Scientist: A lone phenylalanine sits on a loop of this bacterial transcriptional regulator, beside a helix that mixes glutamates with hydrophobic residues. That is the site for our nanobody.

The target sequence is: MPTISMFYGILVLMFYRDNRRHHLPHIHVRYQGVEAAIAIDDGRIFDGELPPKQLKMVQAWIEIHKEELMVDWELAVNGEDPFRIAPLQ

The starting nanobody is: QLQLVESGGGLVQAGGSMRLSCAASRNFIVDFMGWHRQAPGKQRELVAKINKDQWAYADSVKGRFTISRDNTKNTVYLQMNSLKVEDTAVYYCAAILKSDKKMYWGQGTQVTVSS

Predicted complex (target, then binder):
Amino acid sequence: MPTISMFYGILVLMFYRDNRRHHLPHIHVRYQGVEAAIAIDDGRIFDGELPPKQLKMVQAWIEIHKEELMVDWELAVNGEDPFRIAPLQ
Amino acid sequence: QLQLVESGGGLVQAGGSMRLSCAASRNFIVDFMGWHRQAPGKQRELVAKINKDQWAYADSVKGRFTISRDNTKNTVYLQMNSLKVEDTAVYYCAAILKSDKKMYWGQGTQVTVSS
């Protein structure tokens, strides 16, 4: 389960071949014991939960790095390690 | 449609060198290029990959293989030095097309390393 970024206590992950039940490109985020699955296209949570402040930070990060995230998603669905993406600053 | 054409494969003695090339169709922009290989009866494995500012190698080829890219020719290269019999495989080029973010594969080129 590759970690692709980390910022402000938020861990961002992208699972290999995580397209079987939901084809929507997405990331997983972990923060202080909670986890959410978040769509790359619009930043919505579709599974789990994340506090509002952290969700806003992740959504901003997604918009900044959307092209890189889509490349990483294609790598991951093909079983390849994604590249690391710069943290939110 | 994006097409990837590998060249440069063939027969080489152990300890030798070989350079593979992969040309992506002109007028297509790719975000990622890489080399994979598949030996008979084994799973396909990453050999080397490159994007704009990052690259990575499989542990089995580190120090012996070098990936590089010529954006003016839309071409990626794999320089393979100190070849071993274990490097014998079909080598596949892969790329991710910028416009649709999908991975495309070449047809492969055979590399055979004889002792």
């Amino acid at each position: 389960m590759p970690t692709i970024s980390m910022f402000y206590g938020i861990l961002v992950l992208m699972f290999y071949r995580d397209n079987r039940r939901h084809h929507l490109p997405h990331i997983h985020v972990r923060y202080q014991g909670v986890e959410a699955a978040i769509a790359i296209d619009d930043g919505r949570i579709f599974d789990g939960e994340l506090p509002p402040k952290q969700l806003k930070m992740v959504q901003a990060w997604i918009e900044i790095h959307k092209e890189e995230l889509m490349v990483d998603w294609e790598l991951a669905v093909n079983g390849e390690d994604p590249f690391r993406i710069a943290p939110l600053q | 449609q994006l097409q990837l054409v590998e060249s440069g494969g063939g027969l080489v003695q152990a300890g030798g060198s070989m350079r593979l090339s992969c040309a992506a169709s002109r007028n297509f922009i790719v975000d990622f290029m890489g080399w994979h290989r598949q030996a008979p009866g084994k799973q396909r494995e990453l050999v080397a990959k490159i994007n704009k500012d990052q690259w990575a190698y499989a542990d089995s080829v580190k120090g012996r293989f070098t990936i590089s890219r010529d954006n003016t020719k839309n071409t990626v290269y794999l320089q393979m030095n100190s070849l071993k019999v274990e490097d014998t495989a079909v080598y596949y080029c892969a790329a991710i097309l910028k416009s649709d973010k999908k991975m495309y594969w070449g047809q492969g080129t055979q590399v055979t390393v004889s002792s």

Colleague: The structures here are predicted, and every verdict on binding is computed from them, not measured. Numbering runs sequentially along each chain, without an antibody scheme. The target's helix supplies Glu67 through Asn78, and the following loop holds Glu80, Asp81, Phe83 and Arg84. All swaps are in the nanobody.

Scientist: Take Lys49His in CDR2. The lysine hydrogen-bonds to the target's Asp81 backbone and lies against its Phe83. What happens?

Colleague: Computed binding goes down sharply, and the model cannot place the nanobody reliably. Histidine is shorter and usually neutral, so it may fail to reach that backbone. Lys49 stays.

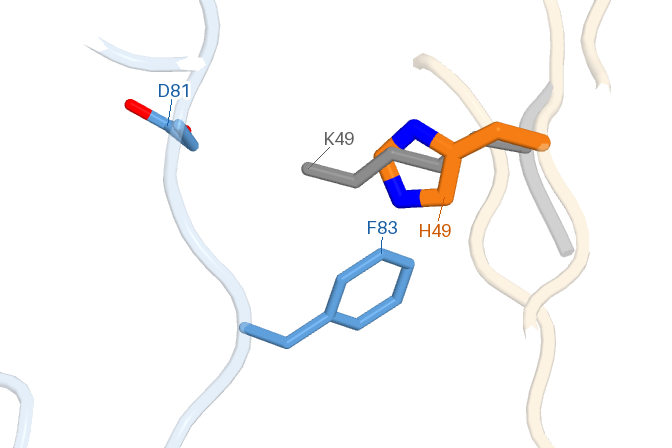
Lys49His is laid onto the earlier pose by target Asp81 and Phe83, with the old side chain gray, the new one orange and target residues blue. These views use one predicted model apiece and draw its polar contacts as dashes; a bond that most other predictions lack is treated as absent in the text.

Scientist: What about Asn51Tyr, also in CDR2? The asparagine touches only the target's Phe83.

Colleague: The modelled interface improves, and this becomes the working design. Tyrosine keeps Phe83 and adds the target's Glu68 and Val71, probably because its ring is large enough to span loop and helix.

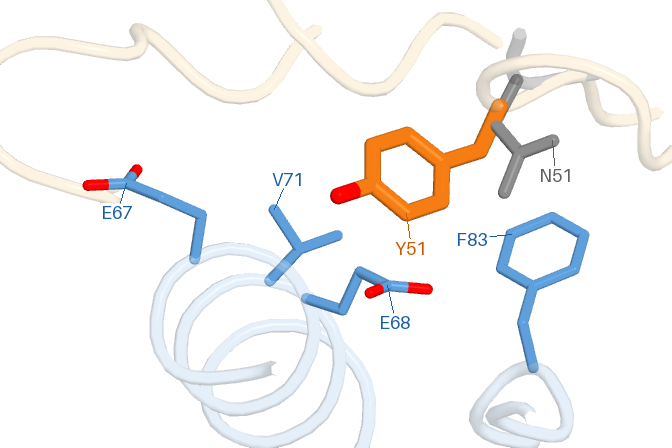
Asn51Tyr is shown with target Glu67, Glu68, Val71 and Phe83.

Scientist: Next door, Ile50 only grazes the target's Phe83. How does Ile50Met fare?

Colleague: Computed binding holds steady. Methionine makes the same marginal contact, which suggests this position adds little to the interface. Isoleucine is kept.

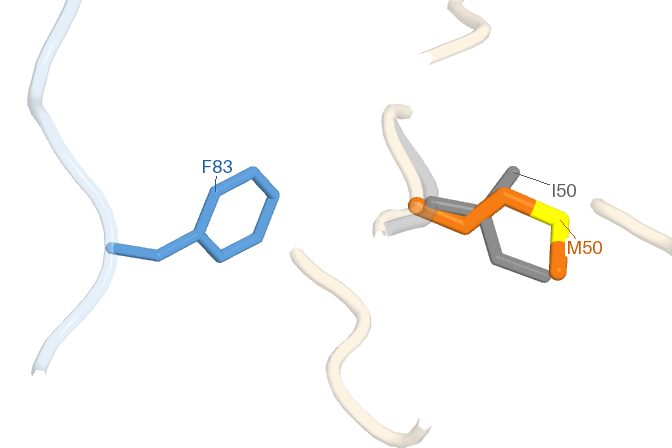
Ile50Met is shown beside target Phe83.

Scientist: In CDR3, Lys101 now forms a salt bridge with the target's Glu67 and rests on Met70. What does Lys101Phe do?

Colleague: It is expected to enhance affinity, and it joins the working design. The ring covers target Glu67, Met70 and Val71. That broader packing seems to outweigh losing the salt bridge and two other contacts, from Asp31 to target Val71 and from Met103 to target Asn78.

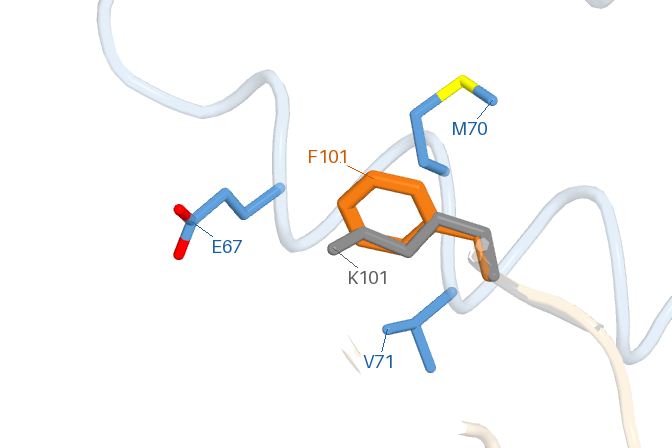
Lys101Phe is shown with target Glu67, Met70 and Val71.

Scientist: Suppose Gln54Ile comes with Ile96Leu. In CDR2, Gln54 touches target Phe83 and hydrogen-bonds to the Arg84 backbone. In CDR3, Ile96 meets target Val71, Glu74 and Leu75.

Colleague: That design is far less likely to bind, by the model, and is dropped. No dependable pose emerges. Isoleucine cannot make glutamine's side-chain hydrogen bond, and leucine branches differently from isoleucine, but either swap or both could be responsible.

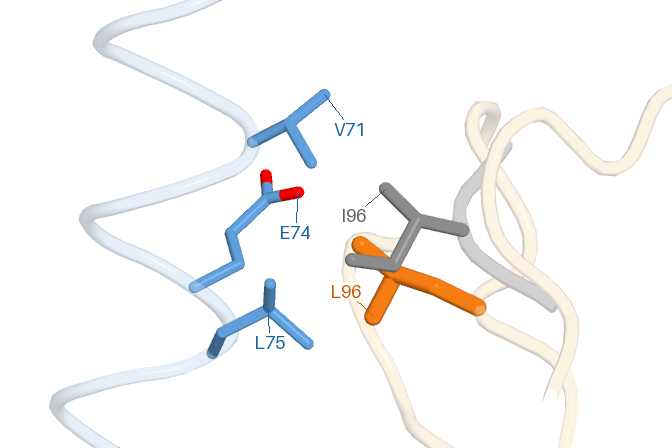
Ile96Leu is shown with target Val71, Glu74 and Leu75.

Scientist: Back to Lys49, with its hold on target Asp81 and Phe83. And Lys49Phe?

Colleague: The modelled interface deteriorates, so lysine remains. The pose shifts and the ring lands on target Leu75. The nanobody's Phe32 leaves Leu75 and Phe83 for Val71, its framework His36 switches its hydrogen bond from Glu80 to Glu74, and its Asp31 meets Glu67. Lysine's backbone bond may help hold the nanobody in register.

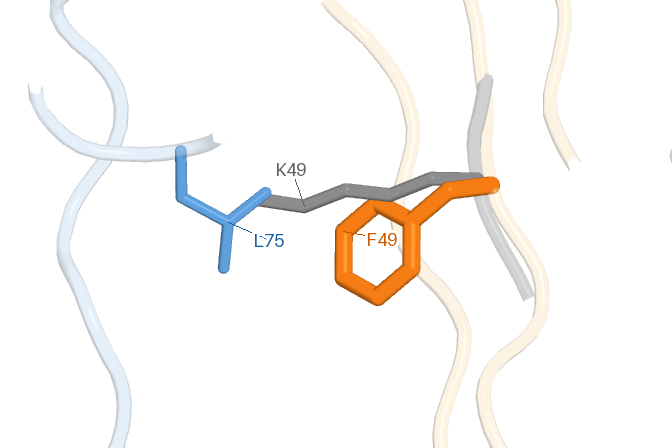
Lys49Phe is shown by target Leu75, with the old binder laid onto the new pose.

Scientist: Tyr51 lies across the target's Glu68, Val71 and Phe83. What comes of Tyr51Lys?

Colleague: It is expected to reduce affinity greatly. Lysine retains only Phe83, although Asp31 and Met103 regain their earlier contacts. A positive charge apparently cannot replace the ring's packing, even near glutamates. Tyrosine stays.

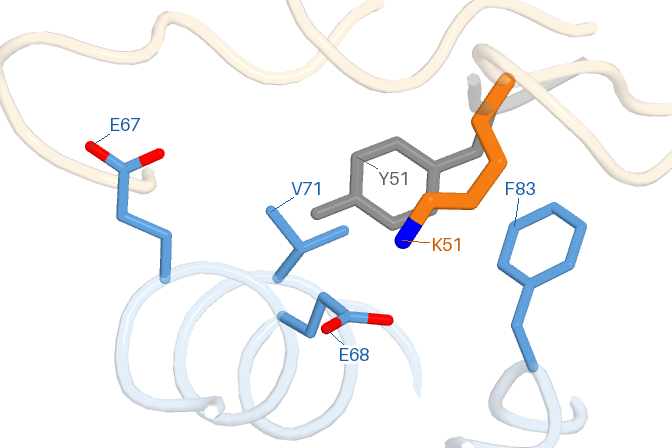
Tyr51Lys is shown with target Glu67, Glu68, Val71 and Phe83.

Scientist: And Phe101Leu, where the ring covers target Glu67, Met70 and Val71?

Colleague: Computed binding goes down steeply, so phenylalanine is retained. Leucine reaches only Met70. Being hydrophobic seems insufficient here without the ring's breadth.

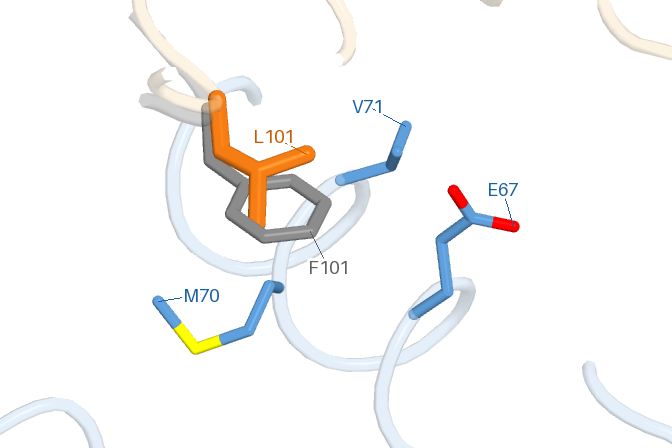
Phe101Leu is shown with target Glu67, Met70 and Val71.

Scientist: Consider Phe32Tyr with Met103Leu. Phe32, in CDR1, sits against target Leu75 and Phe83. Met103, in CDR3, touches target Glu74 and hydrogen-bonds to it through its own backbone.

Colleague: The modelled interface is about as good as before, and neither swap is adopted here. Tyrosine adds target Val71 and leucine adds Asn78. The original contacts survive, which may be why so little changes.

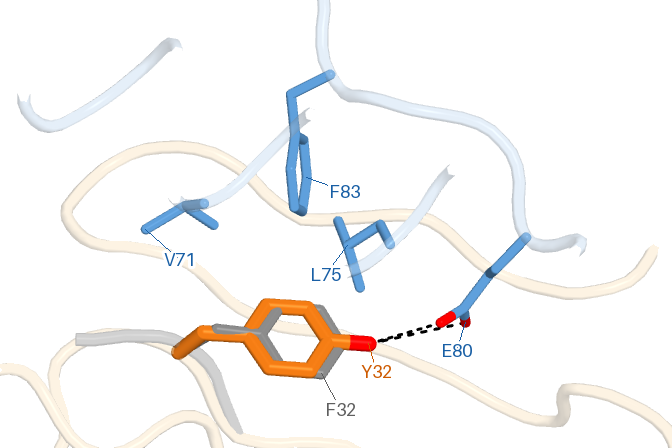
Phe32Tyr is shown with target Val71, Leu75, Glu80 and Phe83.

Scientist: Ile96 nestles among target Val71, Glu74 and Leu75. How does Ile96Arg turn out?

Colleague: By the model, the nanobody is much less likely to bind, and its placement becomes uncertain. Despite the nearby glutamate, a long charged side chain probably fits poorly against valine and leucine. Ile96 stays.

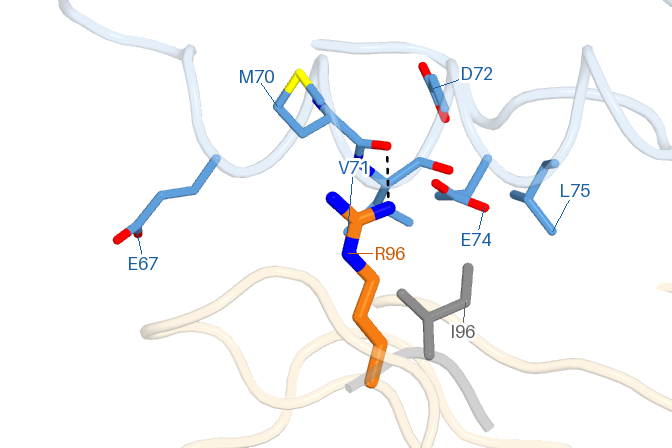
Ile96Arg is shown with target Glu67, Met70, Val71, Asp72, Glu74 and Leu75.

Scientist: What about Asp31Leu plus Phe32Tyr in CDR1? Asp31 sits near the target's Glu67, both negatively charged, while Phe32 contacts Leu75 and Phe83.

Colleague: Computed binding goes up, and both swaps enter the working design. Leu31 lies against target Glu67 and Val71, and Tyr32 keeps the ring contacts while hydrogen-bonding to target Glu80. The nanobody's Tyr51 gains a hydrogen bond to Glu67, while its Ile96 loses Val71. Relieved repulsion and the new bonds could all contribute, so neither swap gets sole credit.

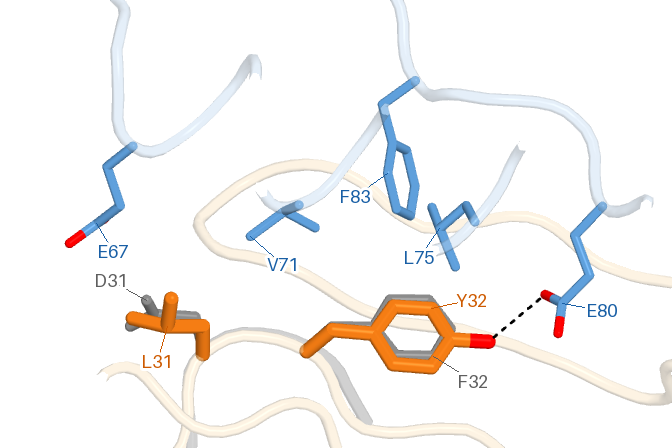
Phe32Tyr and Asp31Leu are shown with target Glu67, Val71, Leu75, Glu80 and Phe83.

Scientist: And Met103Leu alone? Methionine still has its packing and backbone bond with target Glu74.

Colleague: Expected affinity is essentially unchanged, so methionine stays. Leucine keeps both interactions and adds target Asn78. A bond made by the backbone presumably tolerates either side chain.

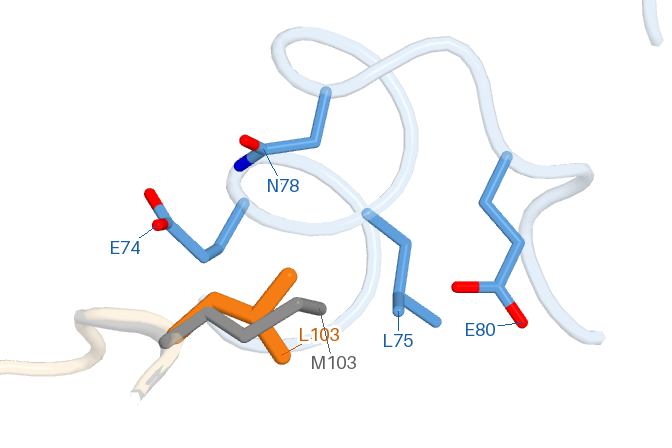
Met103Leu is shown with target Glu74, Leu75, Asn78 and Glu80.

Scientist: Lys98 in CDR3 forms a salt bridge with target Glu67. What does Lys98Arg bring?

Colleague: The design is about equally likely to bind, by the model. Arginine preserves the bridge, and the nanobody's Lys52 gains one to target Glu68 without evident benefit. Either positive residue seems to serve, and lysine is kept.

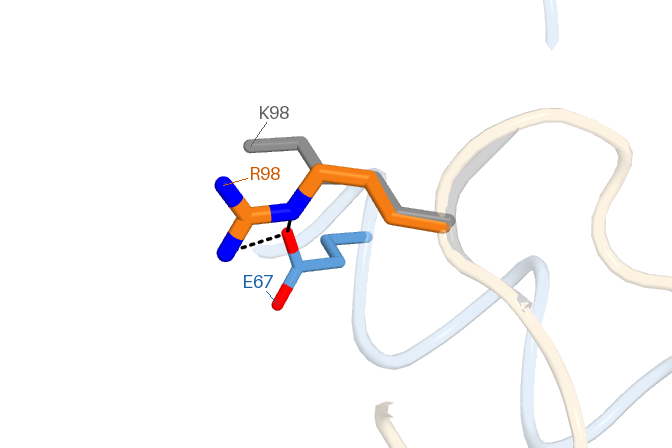
Lys98Arg is shown with target Glu67.

Scientist: Now Leu31Val with Phe101Val. Both old residues touch target Glu67 and Val71, and Phe101 also covers Met70.

Colleague: The modelled interface deteriorates, and the pair is set aside. Val31 only brushes its two partners, while Val101 keeps Met70 and Val71 but loses Glu67. Shorter side chains probably thin the packing, though their effects cannot be separated.

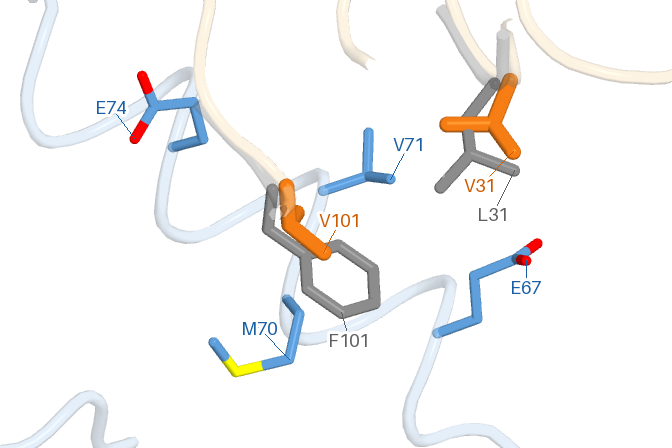
Phe101Val and Leu31Val are shown with target Glu67, Met70, Val71 and Glu74.

Scientist: Starting from those same helix contacts, what if the two trade residues, as Leu31Phe and Phe101Leu?

Colleague: The exchange is expected to reduce affinity substantially and is not kept. Phe31 holds target Glu67 and Val71, but Leu101 meets only Met70, and Lys98 loses its salt bridge. A ring at 31 apparently cannot make up for removing the one at 101.

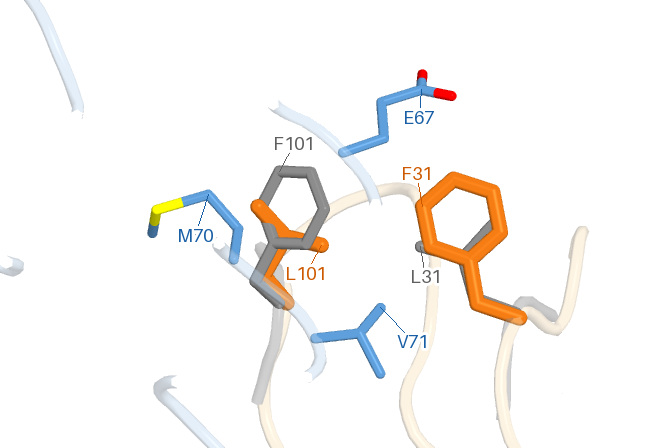
Phe101Leu and Leu31Phe are shown with target Glu67, Met70 and Val71.

Scientist: Gln54 contacts target Phe83 and bonds to the Arg84 backbone. How about Gln54Arg?

Colleague: Computed binding stays level, and glutamine remains. Arginine keeps both contacts and adds a salt bridge to target Glu68, while His36 loses its bond to target Glu80. The gain and loss may cancel.

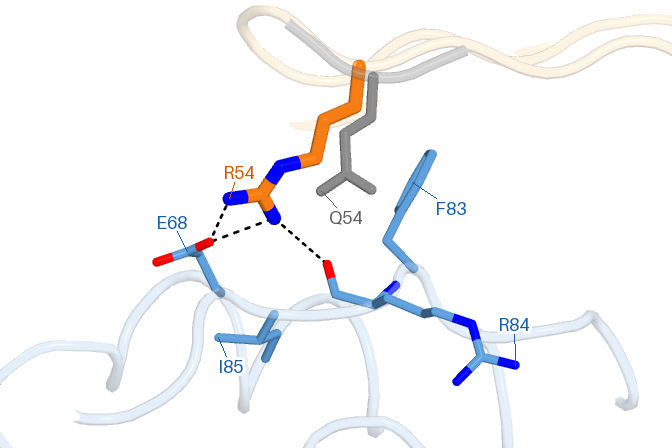
Gln54Arg is shown with target Glu68, Phe83, Arg84 and Ile85.

Scientist: What does Phe101Asn do where the ring spans target Glu67, Met70 and Val71?

Colleague: The model makes that design less likely to bind. Asparagine touches only Met70, probably being too small and polar to cover the patch. Phe101 stays.

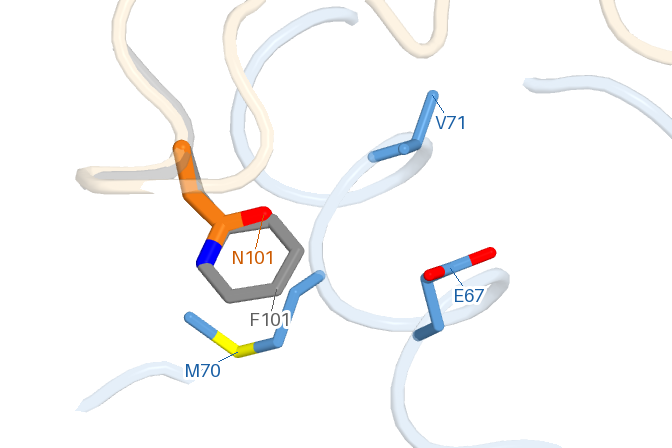
Phe101Asn is shown with target Glu67, Met70 and Val71.

Scientist: And Gln54Arg together with Phe101Leu? That changes the glutamine on target Phe83 and Arg84, and the ring on those three helix residues.

Colleague: Computed binding goes down, so the working design stands. Arg54 again keeps the loop contacts and bridges to target Glu68, while Leu101 reaches only Met70. The single swaps point to the missing ring as the likelier cause.

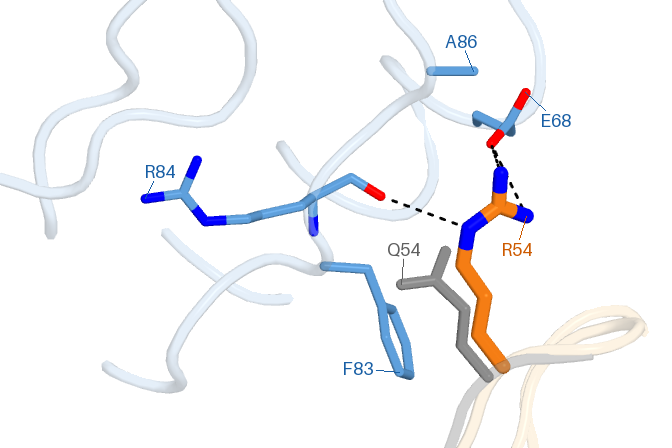
Gln54Arg is shown with target Glu68, Phe83, Arg84 and Ala86.

Scientist: Tyr32 rests on target Leu75 and Phe83 and hydrogen-bonds to Glu80. What follows from Tyr32Arg?

Colleague: Predicted affinity hardly moves, and tyrosine is retained. Arginine keeps the packing and forms a salt bridge with Glu80, while the nanobody's His36 loses its bond there. Its long stem and charged tip seem to stand in for the ring and hydroxyl.

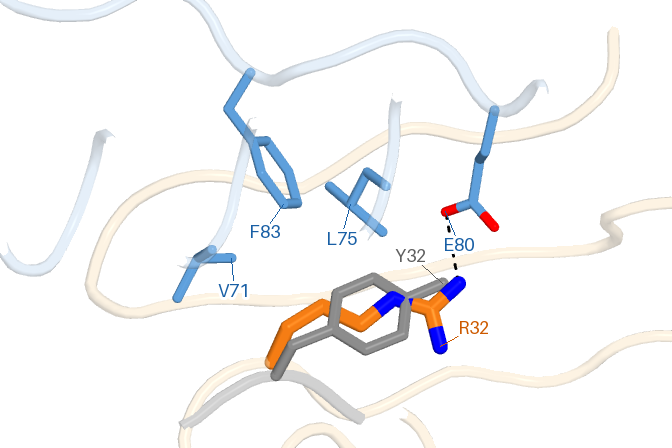
Tyr32Arg is shown with target Val71, Leu75, Glu80 and Phe83.

Scientist: Which design comes out best overall?

Colleague: The one carrying Asp31Leu, Phe32Tyr, Asn51Tyr and Lys101Phe. Its interface is confidently predicted, and by the model it is far more likely to bind than the start.

Its sequence is: QLQLVESGGGLVQAGGSMRLSCAASRNFIVLYMGWHRQAPGKQRELVAKIYKDQWAYADSVKGRFTISRDNTKNTVYLQMNSLKVEDTAVYYCAAILKSDFKMYWGQGTQVTVSS

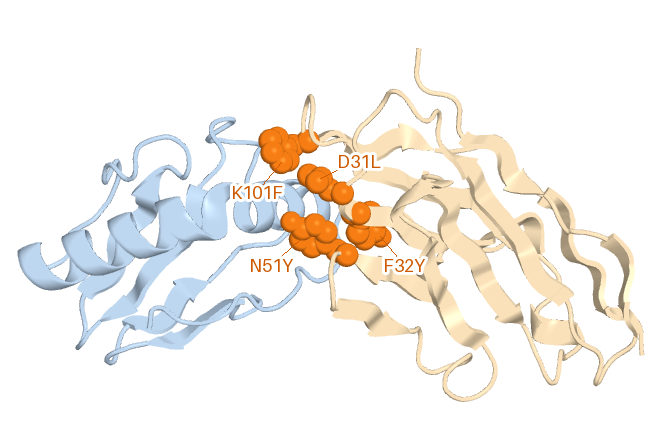
The final complex shows the target in pale blue and the binder in pale orange, with side chains that differ from the start as orange spheres.

Scientist: So what does this target want from a binder?

Colleague: The predictions favor broad packing on the helix and hydrogen bonds to the loop. Aromatic rings suit two nanobody positions: Phe101 over target Glu67, Met70 and Val71, and Tyr51 between the helix and target Phe83. They also favor keeping Ile96 against target Glu74 and Leu75, and Lys49 on the target's Asp81 backbone. In CDR1, they prefer leucine at 31 paired with a residue at 32 that both packs and bonds to target Glu80.

There is latitude where the contacts survive: tyrosine or arginine at 32, glutamine or arginine at 54, lysine or arginine at 98, and methionine or leucine at 103. The predictions disfavor removing the rings at 51 or 101, putting histidine or phenylalanine at 49, placing arginine at 96, or combining Gln54Ile with Ile96Leu. Although the site is acidic, extra salt bridges bring no clear computed gain, so avoid trading its hydrophobic contacts for positive charge.